User: The target is the Rieske domain of cholesterol 7-desaturase nvd from Hemicentrotus pulcherrimus.

Target sequence: IPLVASQDLVKGDVKYISAVGNEFAVYRGEDGEAYAVDAYCPHLGANMAIGGMVKGNCLTCPFHGWVFEGKEGKCVDIPYQEKGKSVPAQAKVKSWSVIEQNGFVLV

Starting nanobody: QLQLVESGGGLVQPGGSLRLSCEASGFSVSTSNMAWYRQAPGKQRELVAFILSYGYIEYADSVKGRFTISRDNAKNTVYLQMNSLRPEDTAIYYCAKIELPGSSPPRYYWGKGTPVTVSS

In silico complex, binder last:
């Protein structure tokens, strides 16, 4: 399923895409790769495609800054959490397999 | 049918304590995202505390160290223990179940609320 044209997704961009009953956050990491995750943060459901920021190859939540990596959707940082506390392993957003072909980002 | 029934609110002096209860039916609190919100007159409803389905807990900064969220799976009930109460804690307190599908916006199911008044 095409989500966005490759030329419309520059490094550091995140796009909100609604398709086939799913809301996506589609972004391009600093590595130049496209990533697609479900749009709503597993913390309290903030829309990460609206006001979220690309940080390296990760996507941040706009409300509380939880950071998710794009390959498996794992939470890798909670910036206000006490030093030494682990991130909950169950804090994940669904990550979609992405193919970039023929000028489109596809899932 | 999903229901949430709050109880335990009332009038209390500053520095006092109350324990709010939220009894759930139609679903299990042990596997659900549960929260307490409050709404003071003329203000927006605000998050007080939540406990996610896997046990992760957070509190609003204004209540940290004074309030404790917990759940009792045998009674299918969520609690909010409120200690060191202040007049600014005066509000209607609402229990919520939050569905977080990720692929679509969150969905909230609300109780009717239980009023708490902190006054000398």
């Amino acid at each position: 399923i095409p989500l966005v044209a490759s030329q419309d997704l520059v490094k550091g961009d995140v796009k909100y895409i609604s398709a086939v009953g799913n809301e996506f956050a589609v972004y391009r990491g600093e590595d130049g790769e496209a990533y697609a995750v479900d749009a709503y943060c597993p913390h309290l459901g903030a829309n990460m495609a609206i006001g979220g920021m690309v940080k390296g190859n990760c996507l941040t939540c706009p409300f509380h800054g939880w950071v998710f990596e794009g390959k498996e959707g794992k939470c890798v940082d909670i910036p206000y959490q006490e030093k030494g506390k682990s991130v909950p392993a169950q804090a994940k957003v669904k990550s979609w397999s992405v193919i970039e072909q023929n000028g489109f980002v596809l899932v | 049918q999903l229901q949430l029934v709050e109880s335990g609110g009332g009038l209390v002096q500053p520095g006092g304590s109350l324990r709010l209860s939220c009894e759930a039916s139609g679903f299990s609190v042990s596997t659900s995202n549960m929260a307490w919100y409050r709404q003071a007159p003329g203000k927006q409803r605000e998050l007080v505390a939540f406990i996610l389905s896997y046990g992760y807990i957070e509190y609003a900064d204004s209540v940290k160290g004074r309030f404790t969220i917990s759940r009792d799976n045998a009674k299918n009930t969520v609690y909010l223990q409120m200690n060191s109460l202040r007049p600014e804690d005066t509000a209607i307190y609402y229990c919520a179940k939050i569905e977080l599908p990720g692929s679509s916006p969150p969905r909230y199911y609300w109780g009717k609320g239980t009023p708490v008044t902190v006054s000398s």

Expert: All structures here are computed rather than measured, and every statement about binding is a prediction drawn from a modeled interface.

User: Numbering each chain sequentially, what does S103Y do in the binder's CDR3?

Expert: It is predicted to leave binding about the same, so the starting design remains the parent sequence. Like serine, tyrosine rests against target Asn22 and forms a backbone hydrogen bond with Glu23, though the bond to Asp38 disappears. The ring seems to add little.

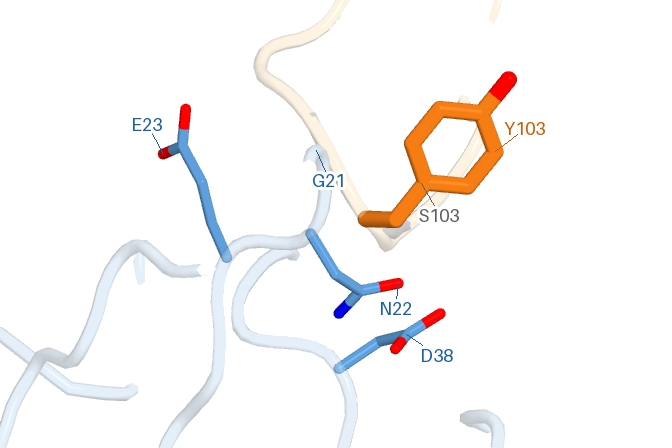
S103Y, with the old side chain gray, the new one orange, and target residues including Asn22, Glu23 and Asp38 blue. Here and below, any dashes link polar atoms that lie close in one sampled model; the text counts only contacts that most of the models share.

User: What about P106A, further along CDR3?

Expert: This replacement is predicted to diminish binding greatly. Binder Pro106 lies against target Gly45, whereas the alanine variant cannot be placed reliably. Proline's rigid ring may both shape the loop and fit against the glycine backbone.

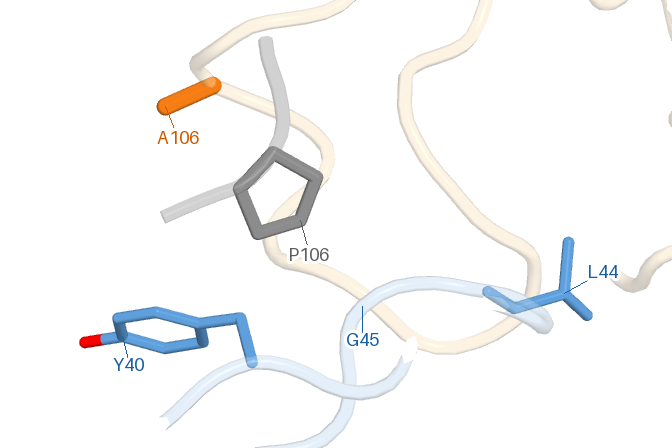
P106A laid onto the parent's pose, with target Tyr40, Leu44 and Gly45.

User: How does L100I fare in the same loop?

Expert: Predicted binding is essentially unchanged, and the parent sequence keeps leucine. Isoleucine preserves the hydrophobic contact with target Leu44 and also reaches Pro42, without evident benefit.

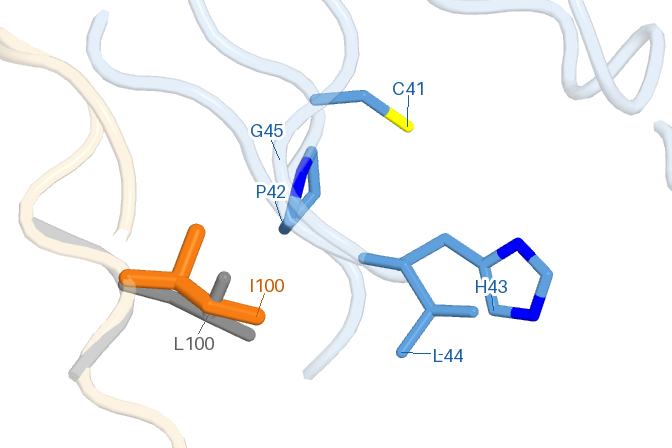
L100I beside target Pro42, His43 and Leu44.

User: What happens with E58Y in CDR2?

Expert: Binding is predicted to diminish sharply. Binder Glu58 touches and hydrogen-bonds to target His43 and Tyr80. The tyrosine variant has no dependable modeled arrangement, but a bulky neutral ring is probably a poor substitute for a carboxylate that accepts hydrogen bonds.

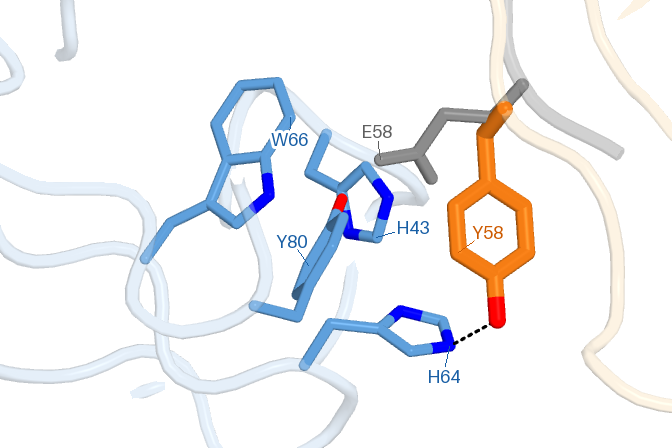
E58Y among target His43, His64, Trp66 and Tyr80.

User: And F50L, also in CDR2?

Expert: It is predicted to boost binding greatly, and this variant becomes the parent sequence. Phenylalanine contacts target His43 and Leu44, while leucine keeps only Leu44. Losing a contact does not itself explain the gain; perhaps the smaller, more flexible side chain lets the surfaces settle together better.

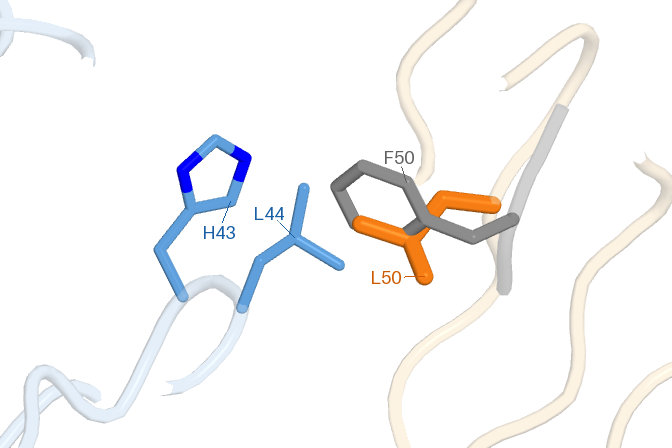
F50L next to target His43 and Leu44.

User: What does the round with Y54G in CDR2 show?

Expert: Glycine is predicted to diminish binding. The ring of binder Tyr54 covers target Pro88, Gln90 and Ala91, whereas glycine offers just a backbone hydrogen bond to Gln90. Binder Tyr56 also loses target Ile78, and a bond gained between binder Ser103 and target Asp38 apparently cannot compensate.

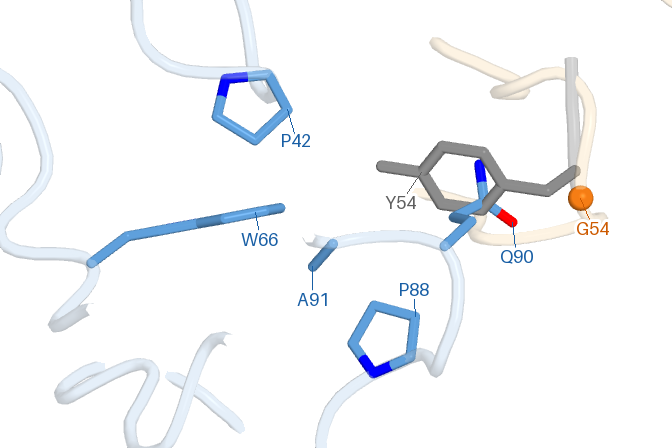
Y54G with target Pro88, Gln90 and Ala91.

User: Back in CDR3, what about G102V?

Expert: The prediction is diminished binding. Binder Gly102 pairs its backbone with those of target Ala39 and Tyr40. Valine loses these hydrogen bonds and only grazes target Asp38 and Lys94, while binder Ser103 trades its backbone pairing with target Glu23 for other contacts there. A side chain probably prevents the loop's close approach.

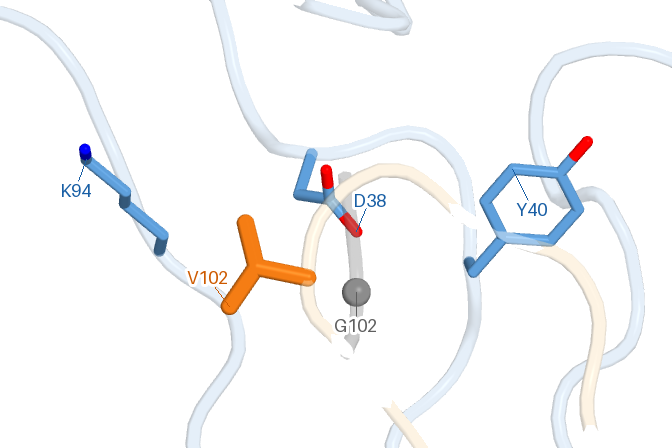
G102V near target Asp38, Tyr40 and Lys94.

User: What comes of P106Q?

Expert: Glutamine is predicted to diminish binding severely. No trustworthy placement emerges to compare with proline's contact on target Gly45. Since a small side chain and a longer polar one fare similarly, the proline ring itself likely matters.

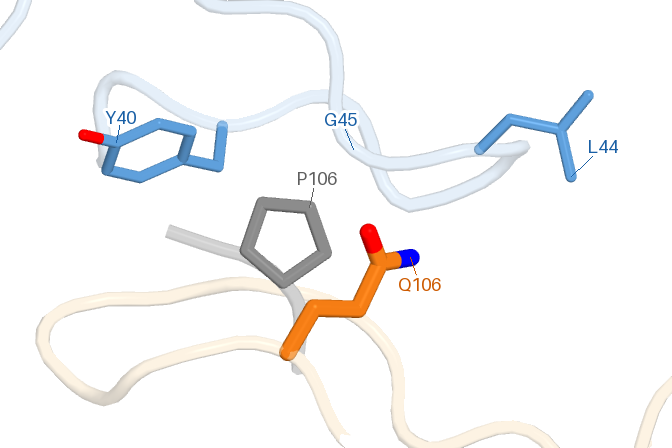
P106Q alongside target Tyr40, Leu44 and Gly45.

User: How about Y54F?

Expert: This replacement is predicted to boost binding, and it joins F50L in the parent sequence. Phenylalanine keeps tyrosine's contacts with target Pro88, Gln90 and Ala91, and binder Ser103 regains its backbone hydrogen bond to target Asp38. Together with the glycine result, this suggests that the largely nonpolar patch suits a ring without the hydroxyl.

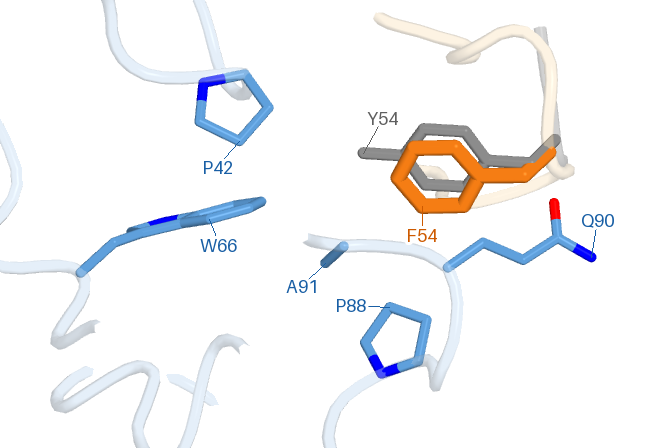
Y54F beside target Pro88, Gln90 and Ala91.

User: What does L52D do in CDR2?

Expert: Binding is predicted to diminish greatly. Binder Leu52 only brushes target Pro42, His43 and Trp66, and the variant's position is uncertain, so contacts explain little. One possibility is that aspartate puts a charge where it is partly shielded from water.

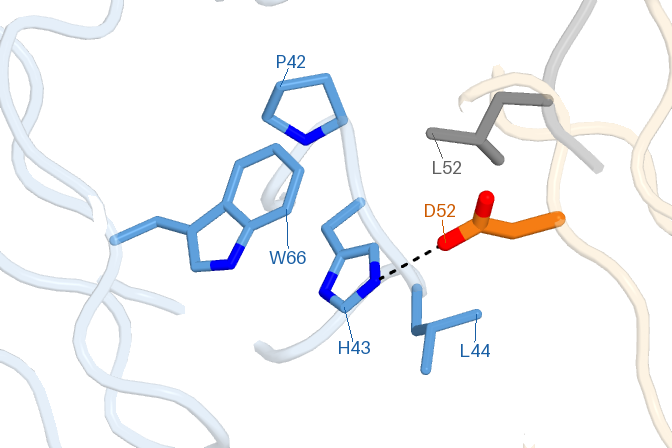
L52D with target Pro42, His43, Leu44 and Trp66.

User: And E58W?

Expert: Tryptophan is predicted to diminish binding steeply. It leans on target His43 and His64, and binder Leu47 picks up target Leu44, but glutamate's hydrogen bonds to His43 and Tyr80 are gone. Added nonpolar contact seems unable to replace those polar links.

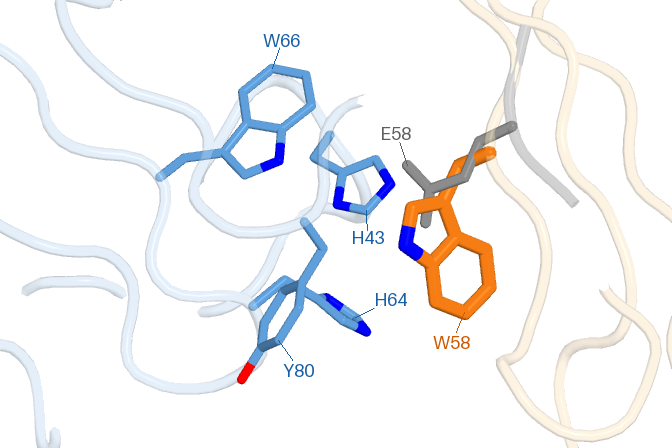
E58W amid target His43, His64, Trp66 and Tyr80.

User: What is the result of Y56I in CDR2?

Expert: It is predicted to diminish binding. Binder Tyr56 spans a hydrophobic patch of target Trp66, Ile78 and Pro88, and the shorter isoleucine misses Ile78. Binder Leu52 and Glu58 gain packing against target His43, as does binder Phe54 against Trp66, apparently without making up the loss.

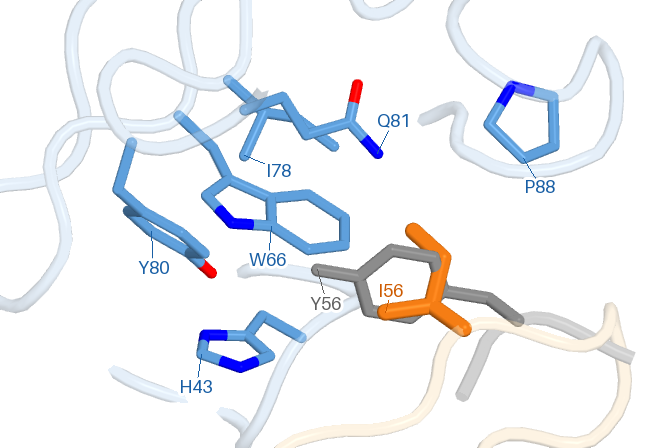
Y56I near target Trp66, Ile78 and Pro88.

User: How does Y56T compare with the parent sequence?

Expert: Greatly diminished binding is predicted. Threonine loses target Trp66 and Ile78 and scarcely reaches Pro88, although its neighbors gain the same contacts as in the isoleucine round. Small and polar, it probably leaves the patch mostly uncovered.

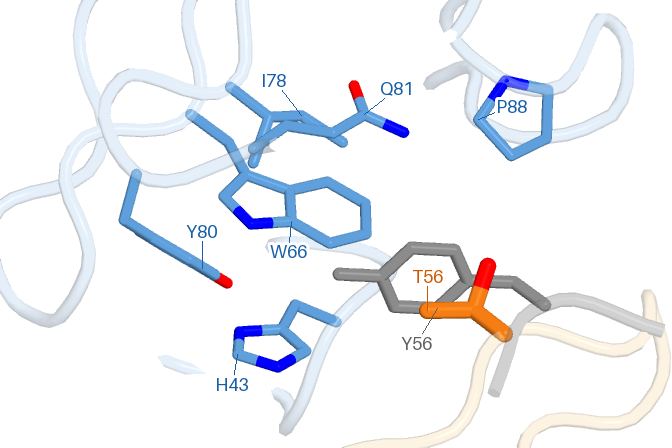
Y56T with target Trp66, Ile78 and Pro88.

User: What about E58P?

Expert: Proline here is predicted to diminish binding drastically, and the modeled complex is too uncertain to interpret. Proline cannot reproduce glutamate's hydrogen bonds to target His43 and Tyr80, and it may also distort the binder's backbone.

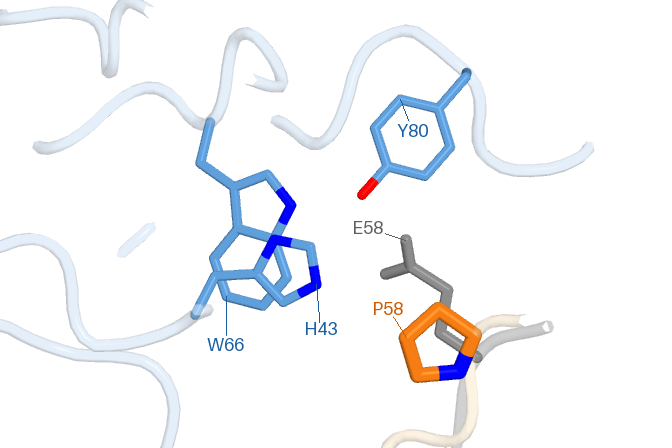
E58P beside target His43, Trp66 and Tyr80.

User: What happens with Y56H?

Expert: Binding is predicted to diminish sharply. Histidine retains target Trp66 but gives up Ile78 and Pro88, while binder Glu58 gains packing against target His43. Aromatic character alone seems insufficient: the milder loss with isoleucine suggests that hydrophobicity matters alongside reach.

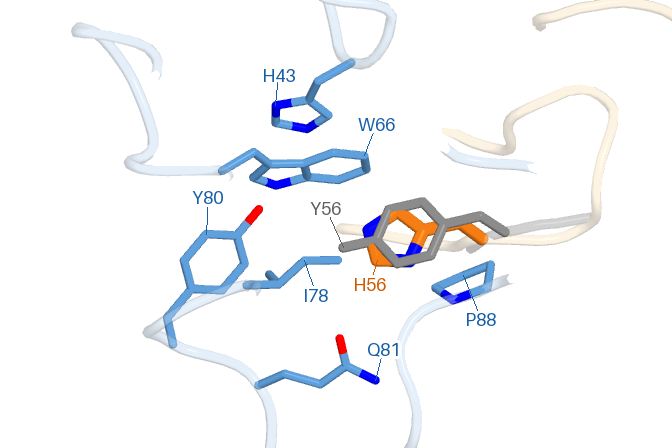
Y56H alongside target Trp66, Ile78 and Pro88.

User: How does the L50I round go?

Expert: Isoleucine is predicted to diminish binding. Binder Leu50 sits against target Leu44, whereas its isomer only skims His43 and Leu44. The two are the same size, so branching nearer the backbone probably gives a poorer fit.

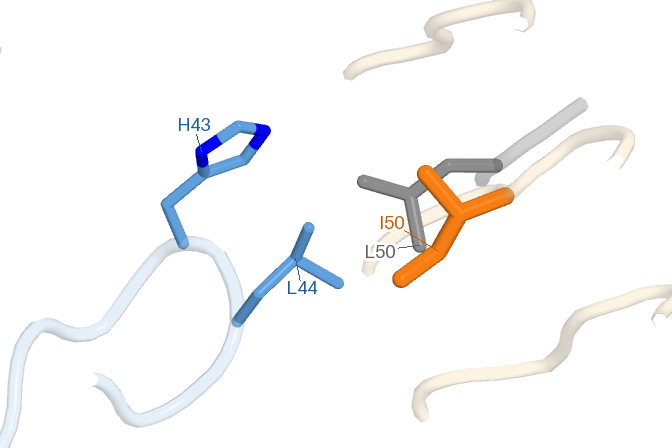
L50I with target His43 and Leu44.

User: And G102L?

Expert: This replacement is predicted to diminish binding greatly. Leucine contacts target Asp38 and Lys94 but forfeits glycine's backbone bonds to Ala39 and Tyr40. Binder Ser103 again loses its backbone pairing with target Glu23, despite gaining other contacts, which suggests a displaced loop.

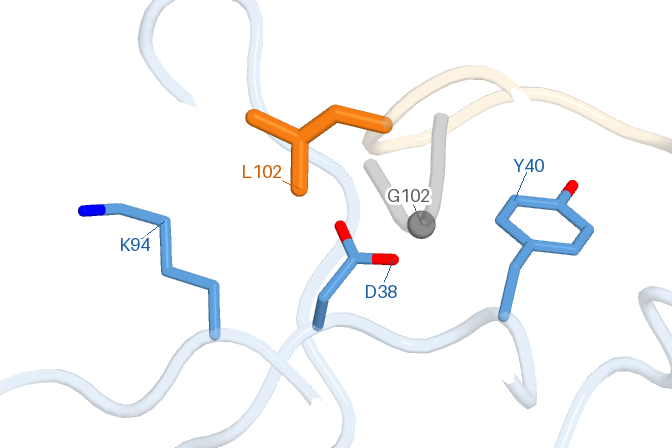
G102L next to target Asp38, Tyr40 and Lys94.

User: What does G102Y do?

Expert: The prediction is severely diminished binding. Tyrosine hydrogen-bonds to target Asn22 and lies against Asp38, Lys94 and Trp96, yet the loop's backbone pairing with Ala39, Tyr40 and Glu23 is lost. As with valine and leucine, the new contacts appear to be worth less than that pairing.

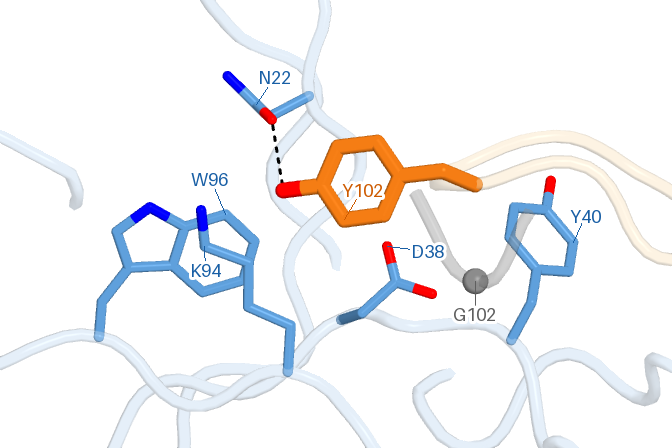
G102Y among target Asn22, Asp38, Tyr40, Lys94 and Trp96.

User: What about P105F in CDR3?

Expert: Phenylalanine is predicted to diminish binding greatly. Binder Pro105 rests on target Tyr40, and the variant cannot be positioned with confidence. Proline often stacks well on aromatic rings, and here it may also hold the loop's shape.

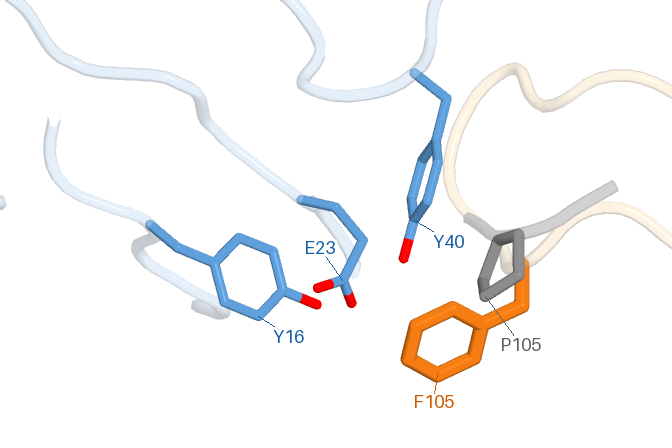
P105F near target Tyr16, Glu23 and Tyr40.

User: Which design comes out best overall?

Expert: The best carries F50L+Y54F, which is predicted to boost binding greatly over the start, with a confidently modeled interface.

Final sequence: QLQLVESGGGLVQPGGSLRLSCEASGFSVSTSNMAWYRQAPGKQRELVALILSFGYIEYADSVKGRFTISRDNAKNTVYLQMNSLRPEDTAIYYCAKIELPGSSPPRYYWGKGTPVTVSS

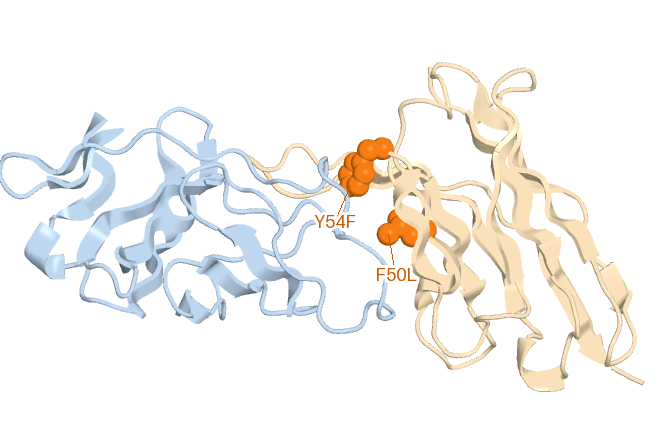
The whole final complex, with the target pale blue, the binder pale orange and the F50L+Y54F side chains as orange spheres.

User: What does this target want from a binder?

Expert: In CDR2, the predictions favor well-fitted hydrophobic side chains beside a polar anchor. Binder Leu50 suits target Leu44 better than phenylalanine or isoleucine does, and binder Phe54 supplies a nonpolar ring for target Pro88, Gln90 and Ala91. Binder Tyr56 has the reach to span target Trp66, Ile78 and Pro88, while binder Glu58 hydrogen-bonds to target His43 and Tyr80.

In CDR3, they favor preserving backbone shape: binder Gly102 pairs with target Ala39 and Tyr40, and binder Pro105 and Pro106 meet target Tyr40 and Gly45. There is some latitude at binder positions 100 and 103, which tolerate isoleucine and tyrosine respectively.

On the binder, the predictions argue against aspartate at 52, removing the ring at 54, smaller or more polar residues at 56, giving up the carboxylate at 58, adding bulk at 102 and replacing either proline.